The target is a DIX domain-containing protein from a chordate.

Target sequence: MITELPHSQSSPTVSSACTKVLYFTDRSLTPFMVNIPKRLGEVTLKDFKAAIDREGNHRYHFKALDPEFGTVKEEVFHDDDAIPGWEGKIVAWVEEDHGEN

Starting nanobody sequence: QVQLQESGGGLVQPGGSLRLSCAASGRIRGENLMSWFRQAPGKEREFVAVALDSGGGTFYADSVQGRFTVSRDDAKNTVYLQMNSLKPEDTAVYYCAIYIILSRRSSETYWGQGTQVTVSS

Co-folded model of the target and the binder:
Amino acid sequence: MITELPHSQSSPTVSSACTKVLYFTDRSLTPFMVNIPKRLGEVTLKDFKAAIDREGNHRYHFKALDPEFGTVKEEVFHDDDAIPGWEGKIVAWVEEDHGEN
Amino acid sequence: QVQLQESGGGLVQPGGSLRLSCAASGRIRGENLMSWFRQAPGKEREFVAVALDSGGGTFYADSVQGRFTVSRDDAKNTVYLQMNSLKPEDTAVYYCAIYIILSRRSSETYWGQGTQVTVSS
């Protein structure tokens, strides 16, 4: 359990801002979409996990824009880490983690 | 409840262009995304492109990035796939799909019947 800087009681101000999430899984042909009621940049891996609500261990890759290499997939491991995205959107790949449990 | 009808497939020479359309009929309530998939003979169906509603953007498979453009007309509930610089490996049945968010934990997915695209070699 990692302690972040405390959000003041004014920090949880309700916002209309949302982040749209497009994600692909290894079990379905179609992608899925969910909305997370936080601004891009404030969305953490913990928030993402809660939004997709999938059981078991997974690996999570996200589309990231690299100014030198273009579009890359960035793996995120820690629940408190922010998720990369752009223009209020996150693109993710969610894969079952069969070997490292 | 939602029906999808693809059109615009056909035979085209390498380097040519085609524009596919997919009209959704029925009741579409909620945020949604409209996607294109394709299935070549002997292969699994694969993702091609997706358009999110309300100007939410687009996303493409690497194999078609820069050659294909997905767009949508939300007033007509129609998604388009402009396919340029076509190659023989683009030969496939192209399917439209819509994913509709009904609630936090409820969604629906509907598929069209497909339209054949053949790029002659």

The effects described here are what a structure prediction model expects, and real binding may turn out differently.

The first mutant combines G to Y at position 56 and T to R at position 109, and its predicted binding is weakened relative to the running best, which here is the starting nanobody. Numbering runs sequentially along the chain, so position 56 is in CDR2 and position 109 is late in CDR3. The mutant swaps the smallest residue for a large aromatic one and a small polar residue for a long, positively charged one. Neither the starting nanobody nor the mutant is placed reliably on the target, so no contact can explain the drop, and the two mutations can't be separated. The starting nanobody remains the running best.

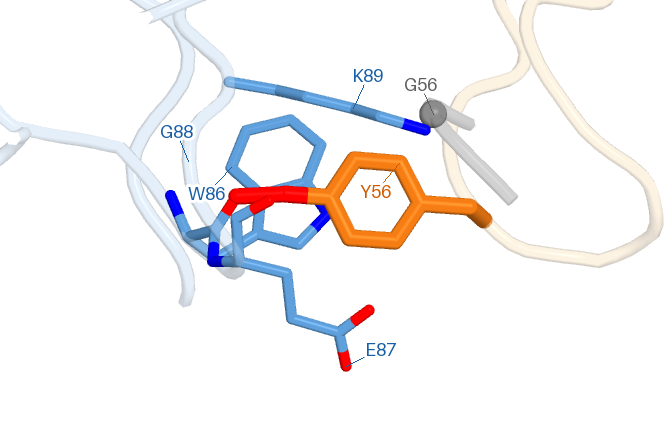
G56Y in CDR2, with the old side chain in gray, the new one in orange and target residues W86, E87, G88 and K89 in blue; the old binder is laid onto the new pose. Here and below, any dashes link polar atoms that lie close in one sampled model; the text goes by what most predictions agree on, which may be fewer bonds.

Next comes G to S at position 57, also in CDR2. Scoring of this mutation against the target places it above the running best, as a prediction. There is no dependable earlier pose to compare with, but in the new one S57 rests against the target's K89. A small polar side chain probably sits comfortably beside a charged lysine, where glycine has no side chain to offer. S57 is carried forward.

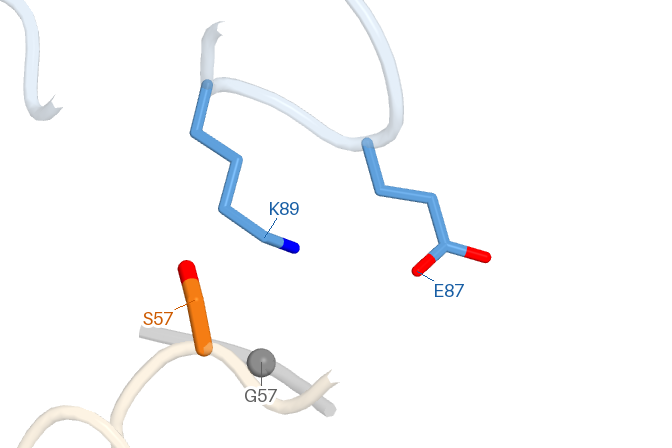
G57S in CDR2, with target residues E87 and K89.

R to S at position 105 vs. the running best: the predicted binding advantage goes to the running best, by a wide margin. Position 105 is in CDR3, and the mutation replaces a long, charged side chain with a short, neutral one. In the running best, R105 has no lasting contact with the target, and the mutant has no reliable pose at all. The contacts therefore don't say why the loss is so large. R105 stays.

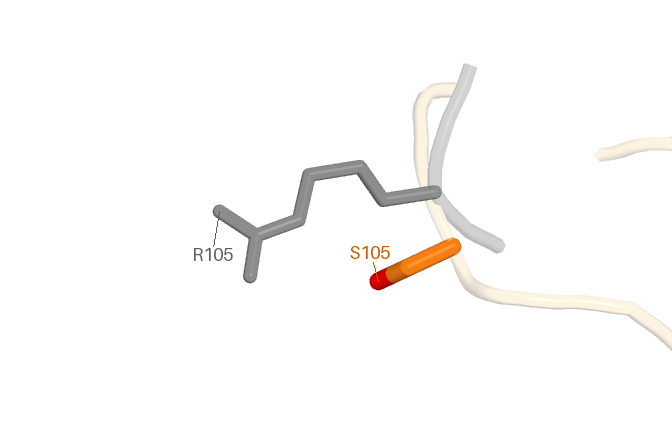
R105S in CDR3, laid onto the earlier design's pose, with no target residue close enough to be drawn.

Introduced into the binder, Y to I at position 99 gives a predicted affinity that is badly compromised. Y99, near the start of CDR3, lies against the target's F32 in the running best, aromatic ring to aromatic residue. Isoleucine is greasy but smaller and has no ring, so it probably covers F32 less well in this setting. The mutant gives no dependable pose to check that against. Y99 stays.

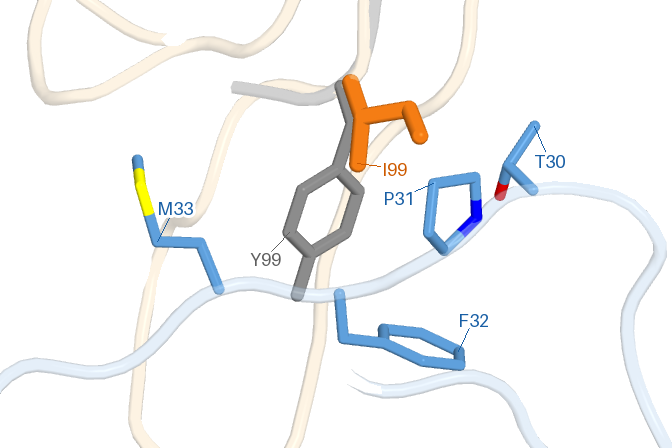
Y99I in CDR3, laid onto the earlier design's pose, with target residues T30, P31, F32 and M33.

The next mutant pairs L to F at position 33, in CDR1, with A to G at position 97, at the start of CDR3. As a result, predicted affinity toward the target is lost, and heavily. In the running best, L33 is buried against the target's P31, F32 and M33, while A97 makes only a glancing contact with T30. Phenylalanine keeps position 33 hydrophobic but is bulkier, and glycine removes the small side chain at 97. The mutant has no trustworthy pose, and the pair alone can't show which change does the damage. Neither is kept.

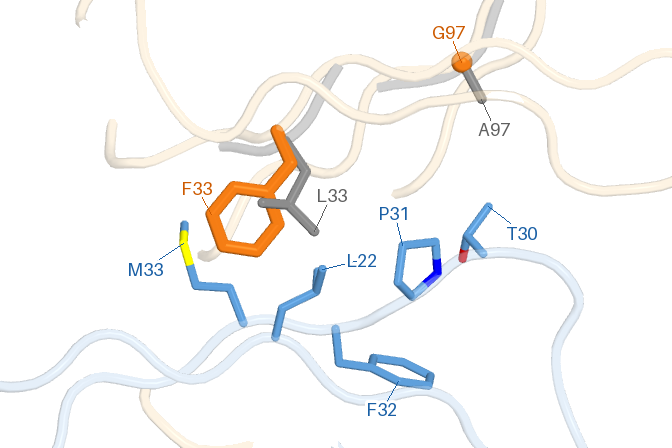
L33F and A97G, laid onto the earlier design's pose, with target residues L22, T30, P31, F32 and M33.

The effect of T to Q at position 109 on predicted binding is strongly negative. In the running best, T109 has only a slight contact with the target's T30. Glutamine is also polar and uncharged, but longer, so one possibility is that the extra length is hard to fit here. So faint a contact doesn't account for so large a drop, and the mutant's own pose is unreliable. T109 stays.

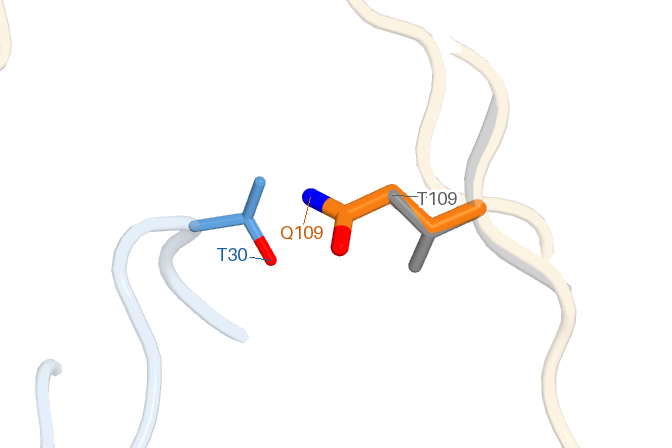
T109Q in CDR3, laid onto the earlier design's pose, with target residue T30.

Position 33 comes up again with L to V, and predicted binding is far weaker relative to the running best. Valine is as hydrophobic in character as leucine but shorter. L33 touches P31, F32 and M33 on the target, and a shorter side chain probably fills less of that space. No firm pose emerges for the mutant, so this remains an inference. L33 stays.

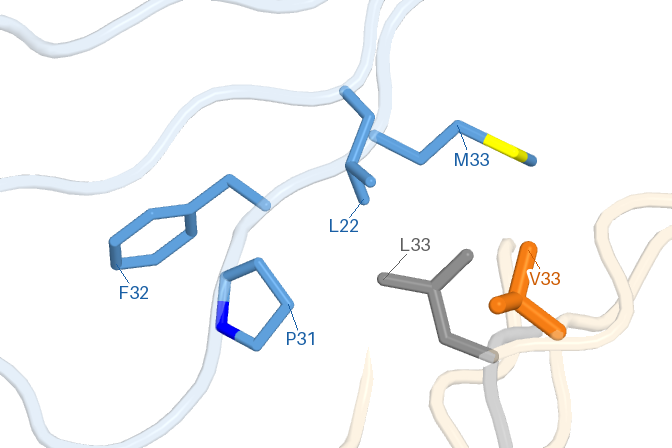
L33V in CDR1, with target residues L22, P31, F32 and M33.

L to F at position 33 is now tried without the change at 97. Scoring of this mutation against the target places it far below the running best, again as a prediction. The substitution is therefore enough by itself to cause a large loss, although A97G may still have added to the earlier one. With valine smaller and phenylalanine larger, leucine's size seems to matter at this spot as much as its greasiness. The mutant again lacks a dependable pose, and L33 stays.

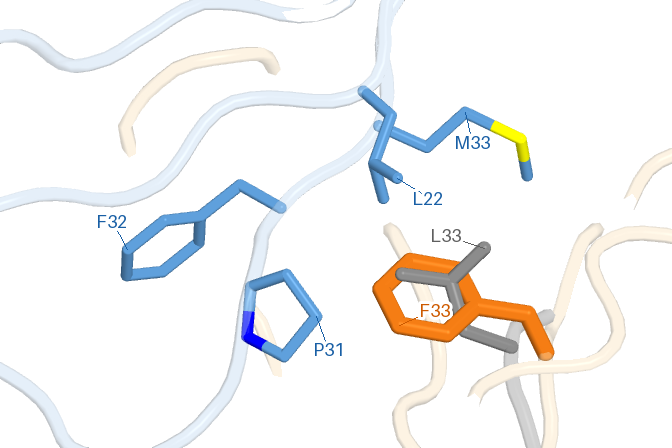
L33F in CDR1, laid onto the earlier design's pose, with target residues L22, P31, F32 and M33.

S to Q at position 107 vs. the running best: the predicted binding advantage goes to the mutant. S107, in CDR3, has no lasting contact with the target. Q107 hydrogen-bonds to T30 and, through its side chain, to the backbone of P31, and it also lies against F32. The longer amide side chain probably reaches partners that serine can't. The neighbors shift too: F59 gains W86, and Y99 now rests on T30 and P31, while L33 gives up P31 and F32 and V50 gives up L22. Q107 is carried forward.

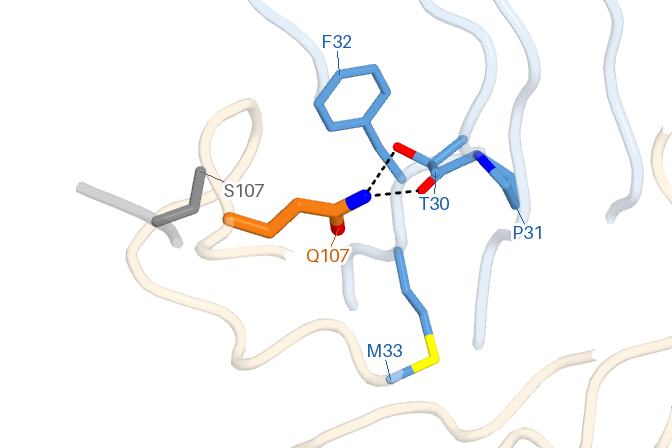
S107Q in CDR3, with target residues T30, P31, F32 and M33.

Introduced into the binder, L to H at position 52 gives a predicted affinity that is severely compromised. L52, in CDR2, nestles among the target's K20, L22, M33 and K89. Histidine is more polar and can carry a positive charge, which probably suits neither the hydrophobic L22 and M33 nor the two lysines. The mutant has no reliable pose, so its actual contacts are unknown. L52 stays.

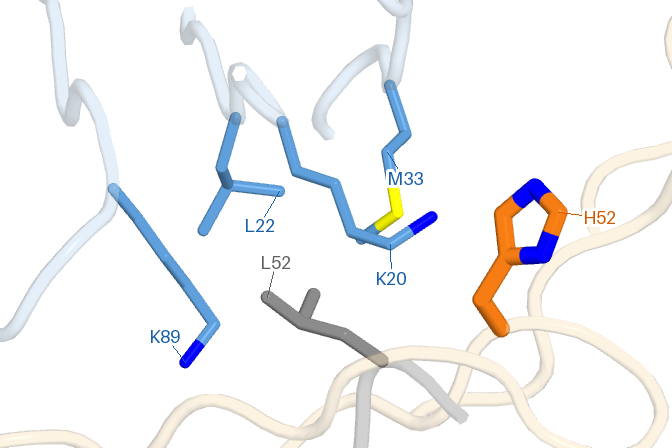
L52H in CDR2, with target residues K20, L22, M33 and K89.

As a result of Q to N at position 107, predicted affinity toward the target is lost by a wide margin. Asparagine has the same amide group on a shorter side chain. It keeps the hydrogen bond to the backbone of P31 but loses both the one to T30 and the contact with F32. The amide alone is apparently not enough, and the missing length is the likely reason. Q107 stays.

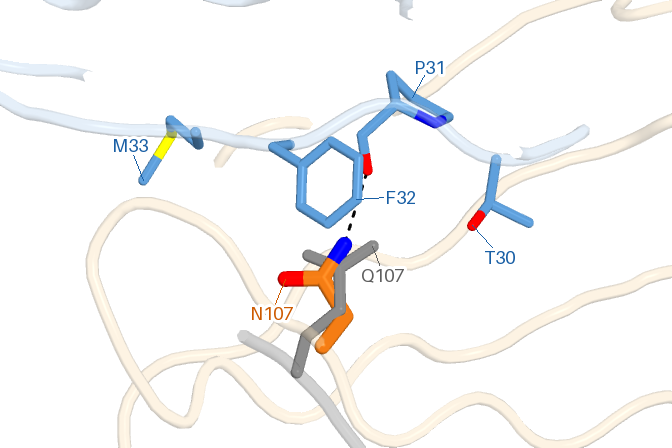
Q107N in CDR3, with target residues T30, P31, F32 and M33.

The effect of R to P at position 104 on predicted binding is positive. R104, in CDR3, forms a salt bridge with the target's D53, and its backbone hydrogen-bonds to Y23. Proline gives up the salt bridge but keeps the backbone bond, and it now sits against V34. I101 loses its contact with M33. A compact hydrophobic side chain beside V34 may be worth more here than the charge pair, though the contacts alone don't prove it. P104 is carried forward.

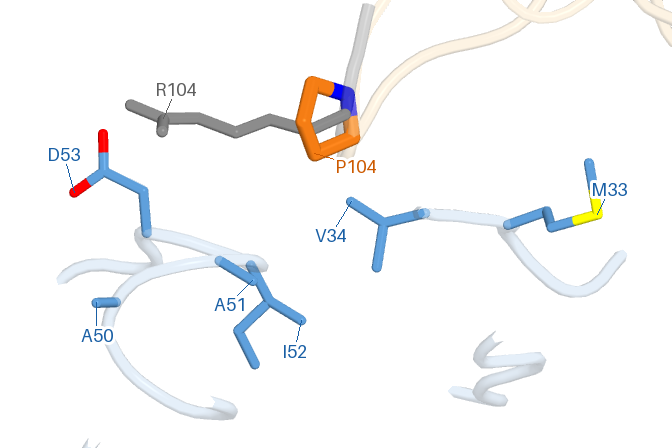
R104P in CDR3, with target residues M33, V34, A50, A51, I52 and D53.

With F to L at position 59, predicted binding is weakened relative to the running best. F59, at the end of CDR2, is surrounded by the target's L22, F24, K63, W86, V91 and W93. Leucine still touches L22, F24, K63 and V91 but loses both tryptophans. R105 picks up a contact with I52, which doesn't make up the difference. The flat aromatic ring probably suits the tryptophans better than leucine does. F59 stays.

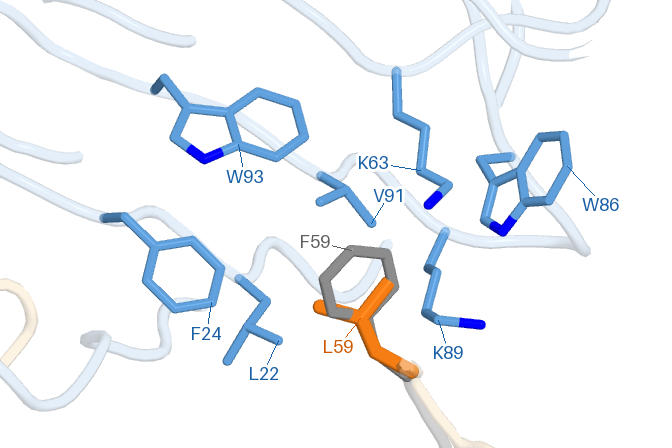
F59L in CDR2, with target residues L22, F24, K63, W86, K89, V91 and W93.

F to W at position 59 keeps an aromatic side chain but makes it larger. Scoring of this mutation against the target places it far below the running best, as a prediction. The pocket around F59 is already crowded with six target residues, so the likeliest problem is bulk. The mutant has no trustworthy pose to confirm this. F59 stays.

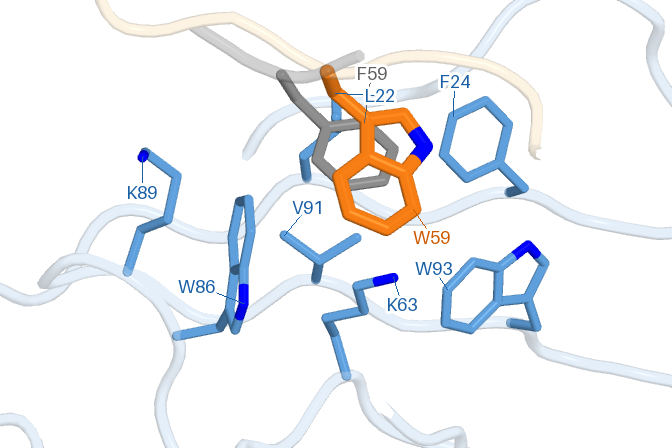
F59W in CDR2, with target residues L22, F24, K63, W86, K89, V91 and W93.

Q to S at position 107 vs. the running best: the predicted binding advantage goes heavily to the running best. This puts the original residue back, now alongside P104. S107 again has no lasting contact with the target, so the hydrogen bonds to T30 and P31 and the contact with F32 all go. Y99 moves from T30 and P31 back to F32, V50 regains L22, and P104 loses its backbone hydrogen bond to Y23. Serine is probably too short to hold this edge of the target. Q107 stays.

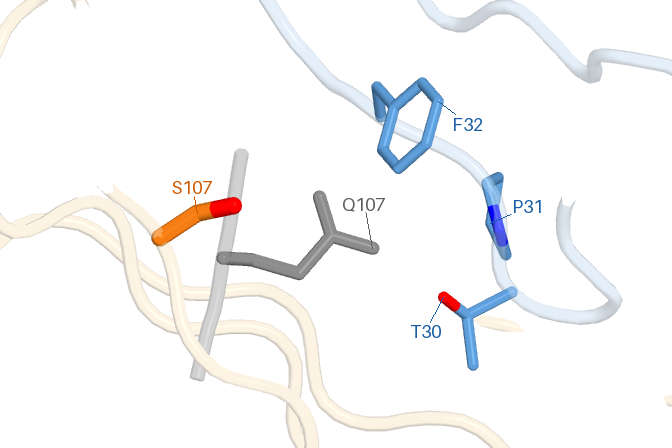
Q107S in CDR3, with target residues T30, P31 and F32.

Introduced into the binder, R to F at position 105 gives a predicted affinity that is severely compromised. In the running best, R105 now lies along the target's R54, and its backbone hydrogen-bonds to the same residue. F105 loses both and rests on D53 instead. A hydrophobic ring gains little from a charged aspartate, which may explain part of the loss. R105 stays.

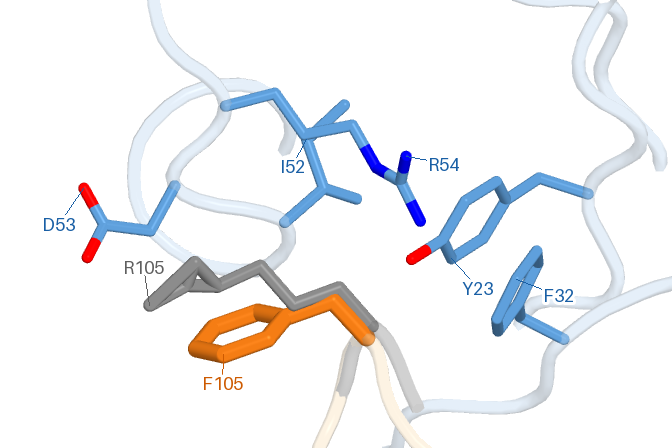
R105F in CDR3, with target residues Y23, F32, I52, D53 and R54.

The next mutant joins F to L at position 59 with P to R at position 104. As a result, predicted affinity toward the target is lost, and by a large margin. L59 again misses W86 and W93. R104 regains its salt bridge with D53 and adds a side-chain hydrogen bond to the backbone of A50, but it loses the backbone bond to Y23 and the contact with V34. Elsewhere, R105 loses its backbone bond to R54 and W111 loses L29. F59L alone gives a smaller drop, so restoring arginine probably adds to the harm despite its charge pair. F59 and P104 stay.

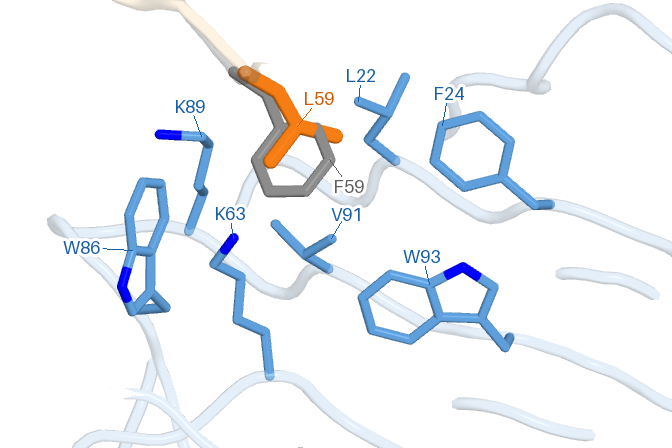
F59L in CDR2, with target residues L22, F24, K63, W86, K89, V91 and W93.

Y to I at position 99 and R to S at position 105 are now made together, and their combined effect on predicted binding is positive. Each gives a large loss when made alone in the earlier background, before Q107 and P104 are in place. Here I99 keeps Y99's contacts with T30 and P31, and S105 keeps both the contact with R54 and the backbone hydrogen bond to it. L52 also touches K89, I101 touches M33 and P104 touches I52. Smaller side chains may let the loop settle more closely, but the gain can't be assigned to either mutation. Both are carried forward.

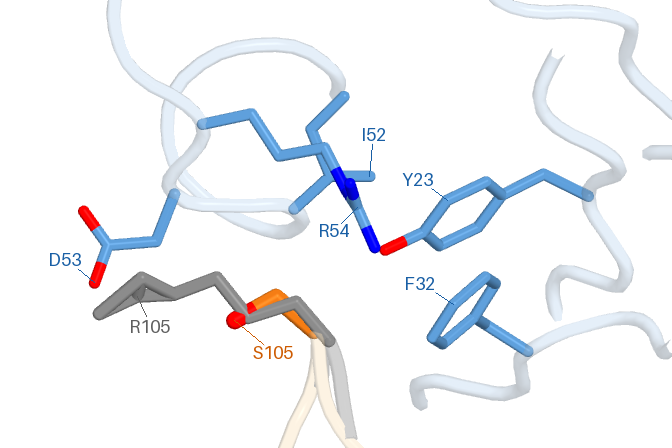
R105S in CDR3, with target residues Y23, F32, I52, D53 and R54.

This last mutant is the best design overall. It carries G57S, Y99I, R104P, R105S and Q107S's opposite, S107Q, and it is predicted to bind far better than the starting nanobody, with a confident pose.

Final nanobody sequence: QVQLQESGGGLVQPGGSLRLSCAASGRIRGENLMSWFRQAPGKEREFVAVALDSGGSTFYADSVQGRFTVSRDDAKNTVYLQMNSLKPEDTAVYYCAIIIILSPSSQETYWGQGTQVTVSS

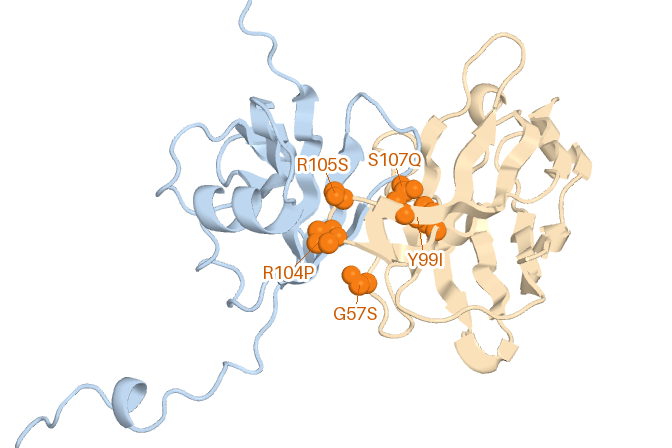
The whole final complex, with the target in pale blue, the binder in pale orange and the side chains that differ from the start as orange spheres.

For this target, the predictions favor a binder that covers the hydrophobic strand surface around L22, F24, M33, V91 and W93 and then secures its edges with polar contacts. Position 59 carries much of that surface and wants phenylalanine: leucine loses the tryptophans, and tryptophan does worse still. Position 52 wants a hydrophobic side chain such as leucine, not histidine. Position 33 wants leucine, since both valine and phenylalanine cost a great deal.

Along the target's T30 to F32 stretch, position 107 wants glutamine, whose amide and length both seem to count, as asparagine and serine each fall far short. T109 is best left alone: glutamine is costly there, and arginine was tried only alongside G56Y. At position 104, proline is favored over arginine, even at the price of a salt bridge, though the return to arginine was tested only together with F59L. Position 105 should keep its backbone hydrogen bond to R54, which phenylalanine loses. Serine works there alongside I99, Q107 and P104, but neither I99 nor S105 has been tested alone in that setting.

The target's lysines also welcome acidic partners: in the final model, the binder's D53 pairs with K20 and its D62 with K63. Neither was varied, so their importance is inferred from the contacts alone. What to avoid is extra bulk at 33 or 59, polarity at 52, a shortened side chain at 107, and the assumption that a mutation that fails in one background will fail in every other.